Mutations in a nanobody modelled against a CarD family regulator

An arginine set in a helix, with a long aliphatic stem and a charged tip, was the most distinctive residue of the surface examined here. The target was a CarD family transcriptional regulator from Eubacteriales, possibly a single domain of it, and the binder was a nanobody. All structures and binding effects below were computed, and none was measured.

Target sequence: MFQAGDVIVCGTHGVCRVECVGPLDGGGISRSGVEKGRIYYTLVPVYEKESVVFTPVDNQKIVIRPVLSREKALDLIDGMPTAEMLTITDEKRRETEYREALYACQAEALVKVLKTIYARRRTRLARGKKATDADSRYMKLAEDCLYGELAVSLGLERDQVRGFIRDRIGTAE

Starting nanobody: EVQLVESGGGVVQPGGSLRLSCVASRIIFSLTLVAWYRQTPGNQRDWLATILFPGLKFYADSVKGRFTVSRDNAKNTVYLQMNSLRPEDTALYYCRDLLDGYWGQGTLVTVSS

In silico complex, binder last:
């Protein structure tokens, strides 16, 4: 169970700070749908200072996990050249496969999504085509989540993460 | 094993200032995500401040404007500057590495006349 001051990953909200843990105040400002006596995290995404997320501590529908340690972040990066891509056998399911991997909110799944999209982008550009809108949206979401977390784990600015990866393994993609 | 070591605690009069330091016991251990807490007897540890590289800082309302967290990258040291100290700030102060969960042993701050 996380405590106030912790920095965690919360689903597609990415890296969040735990502002407090406890029942939501039912005194004068109770929101509809809040269960009395249930314990909630109050989370603030670290890169979106005006957002607040409330979620029960026992929510089974959203991934809440620690940020990767520096060592695990470096291991993930070192494994990127050999990481597998998503297996997409039905083009009608492509977006669903991207979404499922994003909602798993595991760093390895995000790497799979990004490798898949980067490879598809390269192939399309070689054939004179633009990236699809869907690929662009999911690339941005996955990059925001993964590079945001890696920036925290490695002690970097978000815009430095791509360069760090390139310097360490020889490619940013 | 990595241990965090706090220092800079002591006795100070109300209105005074202290600067706490947090270092890791091993030189190669980088302090990139650090939080400060305090604890009074019989109570849970209260979160005070967090510093996230490259300098994002977050504060509990109780210390906002009086306390400042900072990091000296060259010294691999995190600081908590405490100004306008009050008797209710008397506590044992801890730093914590949030990436691996290491705690320090604490440094005592006493604010009294």
């Amino acid at each position: 169970m996380f405590q106030a001051g912790d920095v965690i990953v919360c689903g597609t909200h990415g890296v969040c700070r735990v502002e407090c843990v406890g029942p939501l105040d039912g005194g004068g400002i109770s929101r509809s749908g809040v269960e009395k006596g249930r314990i909630y995290y109050t989370l603030v995404p670290v890169y979106e200072k005006e957002s607040v997320v409330f979620t029960p501590v026992d929510n089974q529908k959203i991934v809440i996990r620690p940020v990767l340690s520096r060592e695990k972040a470096l291991d993930l990066i070192d494994g990127m050249p050999t990481a597998e891509m998503l297996t997409i056998t039905d083009e009608k399911r492509r977006e669903t496969e991207y979404r499922e991997a994003l909602y798993a909110c595991q760093a390895e799944a995000l790497v799979k999504v990004l490798k898949t999209i980067y490879a598809r982008r390269r192939t399309r550009l070689a054939r004179g085509k633009k990236a699809t809108d869907a690929d662009s949206r999911y690339m941005k979401l996955a990059e925001d989540c993964l590079y945001g977390e890696l920036a925290v784990s490695l002690g970097l600015e978000r815009d430095q993460v791509r360069g760090f990866i390139r310097d360490r393994i020889g490619t940013a993609e | 094993e990595v241990q965090l070591v706090e220092s800079g605690g002591g006795v100070v009069q109300p209105g005074g200032s202290l600067r706490l330091s947090c270092v890791a016991s091993r030189i190669i251990f980088s302090l990139t995500l650090v939080a400060w807490y305090r604890q009074t007897p019989g109570n849970q540890r209260d979160w005070l401040a967090t510093i996230l590289f490259p300098g994002l800082k977050f504060y509990a309302d109780s210390v906002k404007g009086r306390f400042t967290v900072s990091r000296d990258n060259a010294k691999n040291t995190v600081y908590l500057q405490m100004n306008s100290l009050r008797p209710e700030d008397t506590a044992l102060y801890y730093c914590r590495d949030l990436l691996d969960g290491y705690w320090g042993q604490g440094t005592l701050v006493t604010v009294s006349s």

Residues were numbered sequentially along each chain, not by an antibody scheme. Every round mutated the incumbent, meaning the best design so far, and was judged against it. The starting nanobody could not be placed on the target with confidence.

Round 1 introduced F58D in CDR2 and L99N in CDR3 of the binder, where neither original residue had a known partner. The sequence containing them was predicted to bind more loosely. It too lacked a reliable pose, so contacts could not explain the result, and the starting design remained the incumbent.

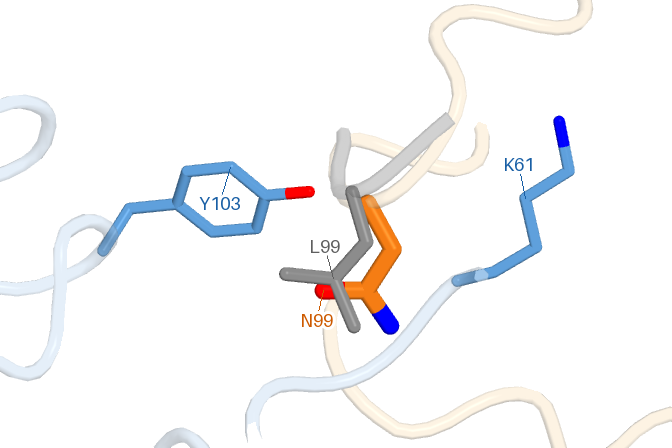
L99N near target K61 and Y103, with the old binder laid onto the new pose; close-ups show the old side chain in gray, the new one in orange and target residues in blue. The close-ups each come from a single predicted structure, whose polar contacts are dashed; the description keeps to bonds found in a majority of the models.

Round 2 combined L33Y in CDR1 with L99M, again with no established contacts to start from. The computed effect on binding was unfavorable. The position of the binder stayed uncertain, leaving no structural explanation, and both mutations were dropped.

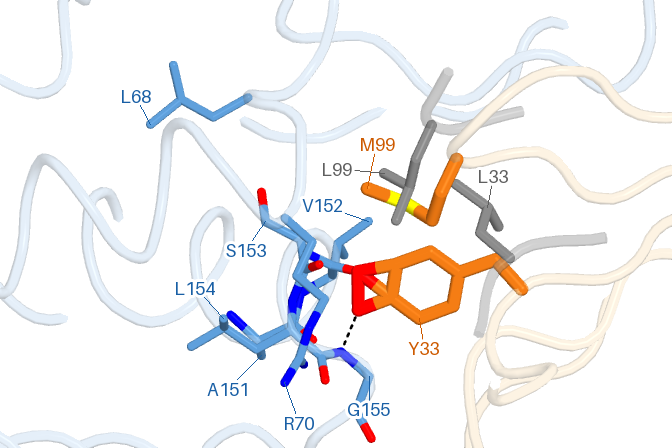
L33Y and L99M with target L68, R70 and A151 through G155.

Round 3 made R96Q and L98S in CDR3, at positions whose partners were likewise unknown. Predicted affinity decreased relative to the incumbent. Removing a charge and a hydrophobic side chain yielded no trustworthy complex, and the pair was discarded.

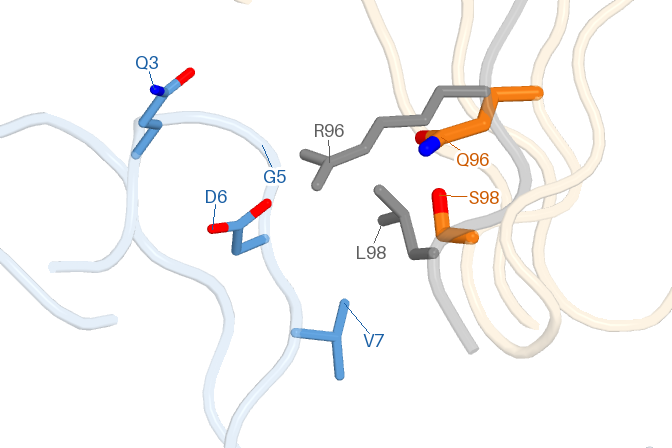
R96Q and L98S with target Q3, G5, D6 and V7.

Round 4 applied S30M and T32L to two small polar CDR1 residues with no assigned contacts. This sequence bound more tightly in the model and became the incumbent. A confident pose appeared, in which binder M30 lay against target R70 and binder L32 touched both R70 and L154. The longer nonpolar side chains probably covered the aliphatic stem of the arginine better than serine and threonine could, although their separate shares were unknown.

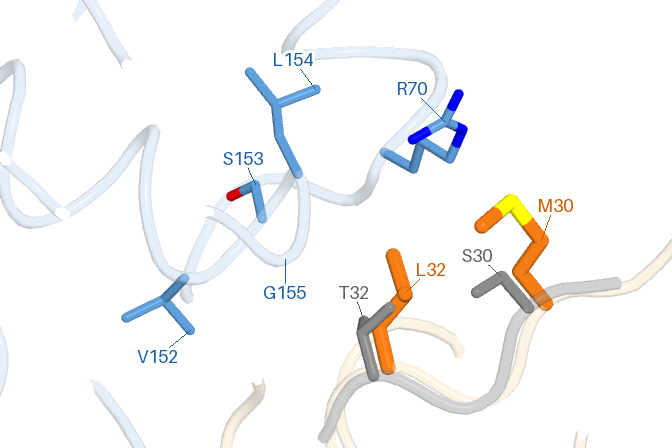
S30M and T32L with target R70 and V152 through G155.

Round 5 tested L32Y and L99F. Binder L32 had rested on target R70 and L154, and binder L99 on target V67 and S153. The predicted effect was strongly unfavorable, and the incumbent stood. The variant no longer docked convincingly, perhaps because a rigid ring at one or both positions did not fit where a leucine had.

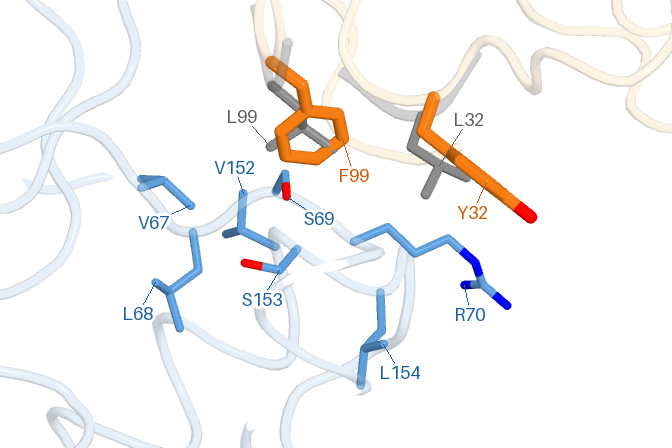
L32Y and L99F with target V67 through R70 and V152 through L154.

Round 6 brought L52D and F58E into CDR2, where L52 had contacted target V152 and F58 had lain against target R17. Modelled affinity fell sharply, and neither mutation was kept. No dependable pose remained. A carboxylate beside a valine would be costly to strip of water, and any attraction between the new glutamate and R17 apparently did not make up for the lost hydrophobic surface.

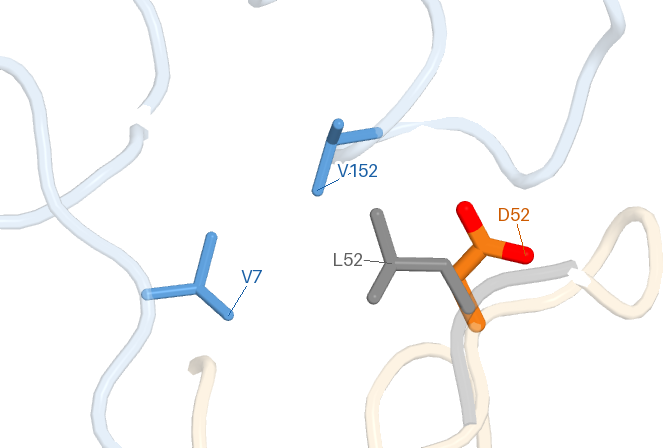
L52D near target V7 and V152, with the variant laid onto the earlier design's pose.

Round 7 paired M30E with D100Y. Binder M30 had leaned on target R70, while D100 in CDR3 only grazed target S69. The resulting sequence was predicted to bind more loosely and was set aside. Its placement was unresolved. Glutamate might have been expected to pair with R70, so the result was consistent with a preference for nonpolar contact there, but the new tyrosine could equally have been responsible.

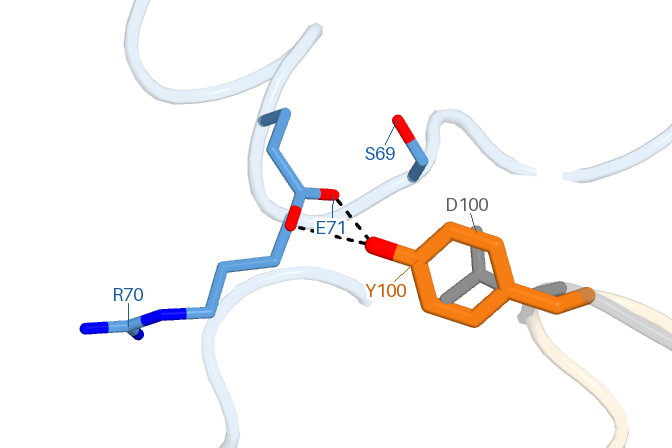
D100Y with target S69, R70 and E71.

Round 8 made P54V in CDR2 and L98G in CDR3. The proline had touched target E157, and the leucine had only brushed target G5, D6 and V7. The computed effect was strongly favorable, and both mutations entered the incumbent. Binder V54 reached target L156 as well as E157, whereas G98 made no persistent contact. Elsewhere, framework Y37 of the binder gained a contact with target Q3, and binder L32 lost its contact with L154. Valine may have supplied a better hydrophobic fit while glycine removed unproductive bulk and let the binder settle, but neither was tested alone.

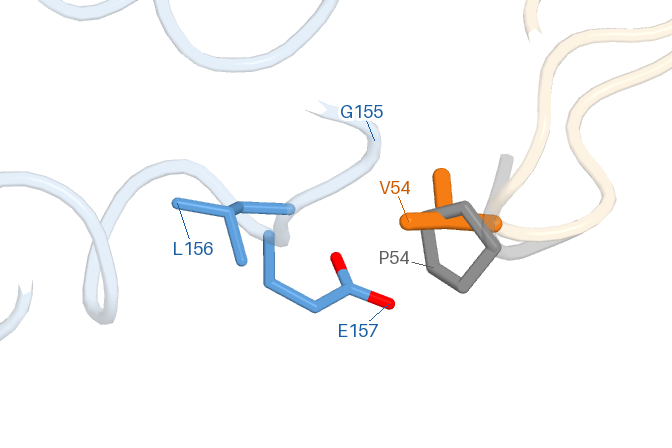
P54V with target G155, L156 and E157.

Round 9 introduced M30W and F58D. Binder M30 had still been against target R70, and F58 by then spanned target R17 and V46. Predicted affinity decreased greatly, so the incumbent was retained. The model could not settle on a pose. Tryptophan may have been too bulky at position 30, and aspartate at position 58 offered little nonpolar surface to V46 or the stem of R17.

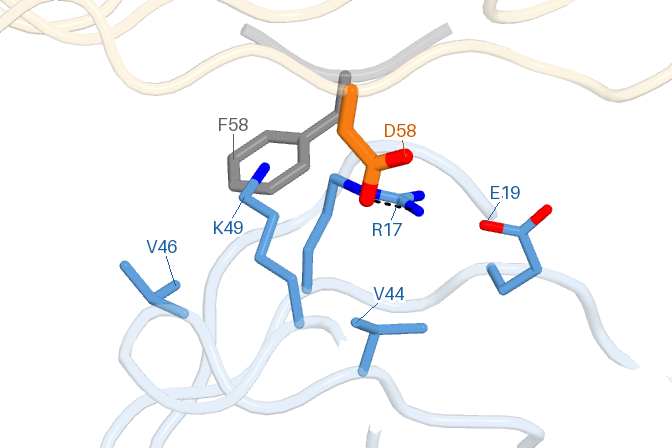
F58D with target R17, E19, V44, V46 and K49.

Round 10 combined T50N and F58L in CDR2. T50 had formed a hydrogen bond to the backbone of target G5, and F58 had covered target R17 and V46. This sequence bound far more loosely in the prediction and was rejected. No credible complex was obtained. Asparagine can form hydrogen bonds but has a different reach from threonine, and leucine is hydrophobic but lacks a flat aromatic face, so either substitution might have spoiled the fit.

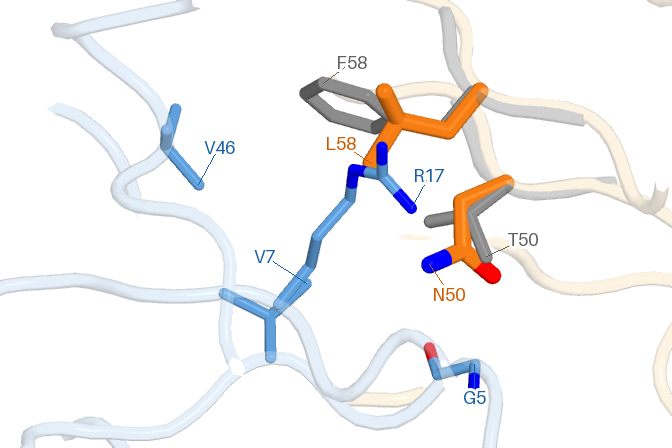
T50N and F58L near target G5, V7, R17 and V46, with the variant laid onto the earlier design's pose.

Round 11 tested F53R in CDR2 and R96L in CDR3. F53 had sat on target G155, and R96 had formed a salt bridge with target D6. The effect on predicted binding was markedly unfavorable, and the pair was not carried forward. The pose became unreliable. Leucine could not preserve the salt bridge, and a charged arginine was plausibly a poor replacement for a ring lying over glycine backbone.

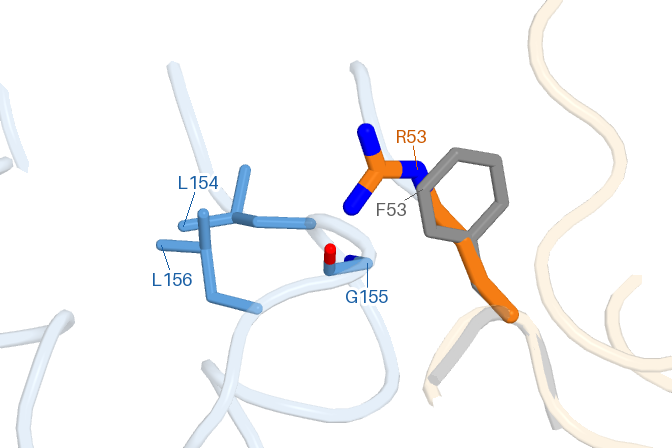
F53R near target L154, G155 and L156, with the variant laid onto the earlier design's pose.

Round 12 applied L33F and V54H, replacing binder residues that had met target V7 and target L156 and E157, respectively. Computed affinity dropped steeply, leaving the incumbent in place. The variant had no well-defined binding mode. Both mutations put rings where branched aliphatic side chains had been, so crowding was a possible cause, as was the polarity of histidine beside L156.

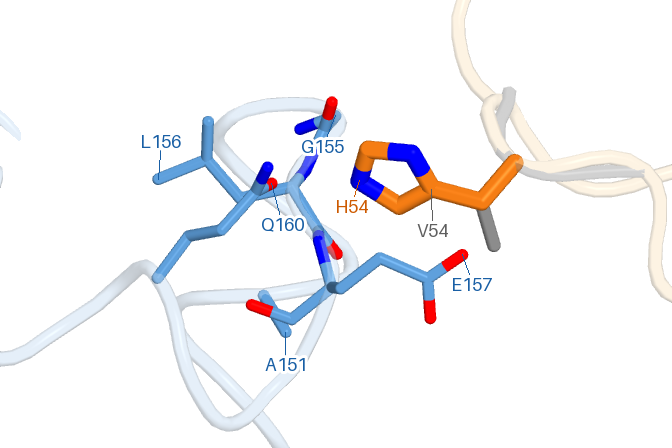
V54H near target A151, G155, L156, E157 and Q160, with the variant laid onto the earlier design's pose.

Round 13 made L56M and F58W in CDR2. L56 had been in marginal contact with target V46 and Y47, and F58 had rested on target R17 and V46. The sequence containing both was predicted to bind more tightly and became the incumbent. Binder M56 made a firmer contact with V46, while W58 kept both partners of the phenylalanine. The broader indole ring may have covered the arginine and valine more fully, and the flexible methionine may have reached V46 more easily.

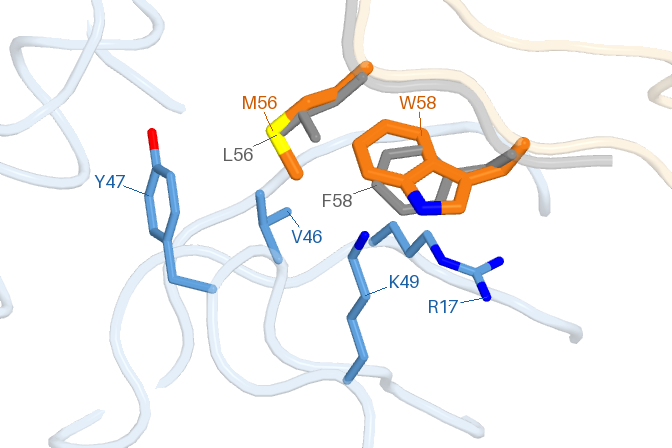
L56M and F58W with target R17, V46, Y47 and K49.

Round 14 combined L33V with the reversion M56L. Binder L33 had contacted target V7, and M56 had contacted target V46. The modelled effect was essentially null, and the incumbent was kept. V33 still met V7, while L56 returned to skimming V46 and Y47. Unless the two mutations offset each other, both positions tolerated these aliphatic exchanges, which hinted that W58 had mattered more than M56 in the previous round.

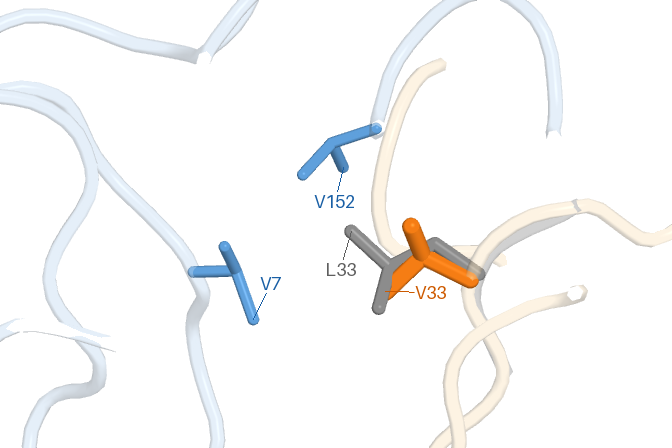
L33V with target V7 and V152.

Round 15 introduced L32E and W58Q, where binder L32 had lain along target R70 and W58 across target R17 and V46. Predicted affinity decreased by a wide margin, and both were discarded. Confidence in the pose was lost. Polar side chains that could in principle bond to the two arginines seemed unable to substitute for hydrophobic cover, though the loss could not be assigned to either position.

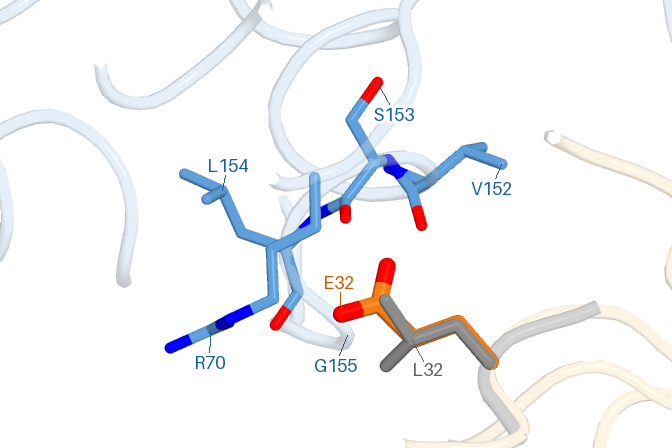
L32E near target R70 and V152 through G155, with the variant laid onto the earlier design's pose.

Round 16 paired M30F with F53L. Binder M30 had touched target R70, and F53 had touched target G155. This sequence was expected to bind more loosely, and the incumbent stayed. Binder L53 remained on G155, but F30 found no stable partner, and binder L52 lost its contact with target V152. The ring may have been unable to follow R70 as methionine had, or the smaller residue at 53 may have let CDR2 shift.

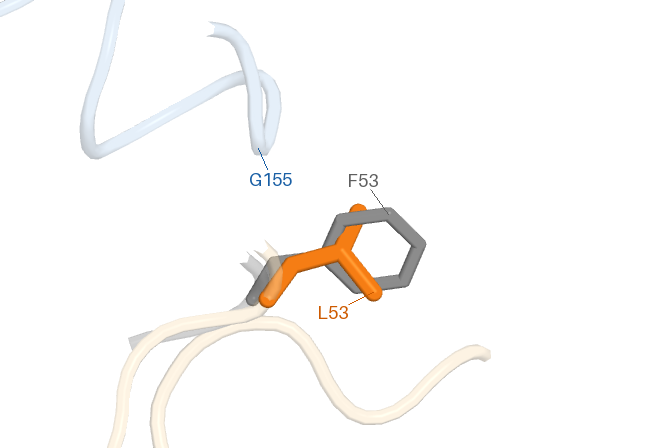
F53L with target G155.

The best design overall was that of round 13, which carried S30M, T32L, P54V, L56M, F58W and L98G. It had a confidently modelled interface and was predicted to bind far more tightly than the starting nanobody.

Final nanobody: EVQLVESGGGVVQPGGSLRLSCVASRIIFMLLLVAWYRQTPGNQRDWLATILFVGMKWYADSVKGRFTVSRDNAKNTVYLQMNSLRPEDTALYYCRDGLDGYWGQGTLVTVSS

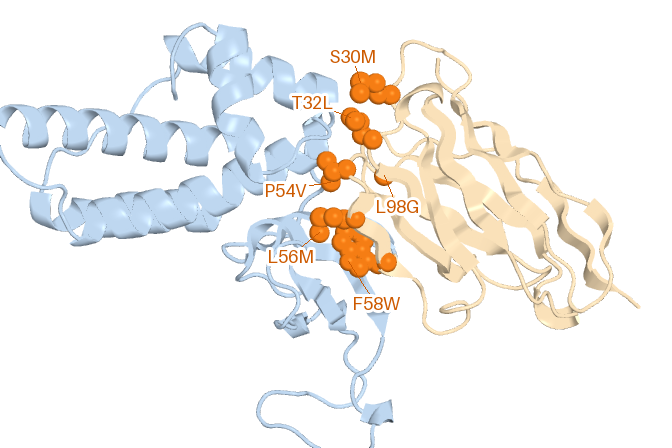
The whole final complex, with the target in pale blue, the binder in pale orange and the side chains that differ from the start as orange spheres.

Taken together, the predictions favored a largely hydrophobic binder surface, even opposite the target's arginines. Target R70 was best served by aliphatic side chains, methionine and leucine at binder positions 30 and 32. Target R17 and V46 favored an aromatic residue at 58, with tryptophan in the best design and methionine or leucine beside it at 56. The target stretch from V152 to E157 was covered by binder L52, F53 and a compact V54. Binder L99 met target V67 and S153, and either leucine or valine at 33 met target V7. These predicted preferences came alongside a noncontacting glycine at 98.

The polar contacts worth preserving in the model lay near the target's N terminus: the salt bridge from binder R96 to D6, and hydrogen bonds from binder T50 and Y37 to the backbone of G5 and A4. Binder framework W47 also rested on A4 and G5, and binder D61 sat near the like charge of target E19, but positions 37, 47 and 61 were never varied. The predictions disfavored designs with acidic residues at binder positions 30, 32, 52 or 58, rings at 30, 32, 33, 54 or 99, or replacements of T50, F53 or R96. Because mutations always came in pairs, each of these preferences remained an inference about the individual position.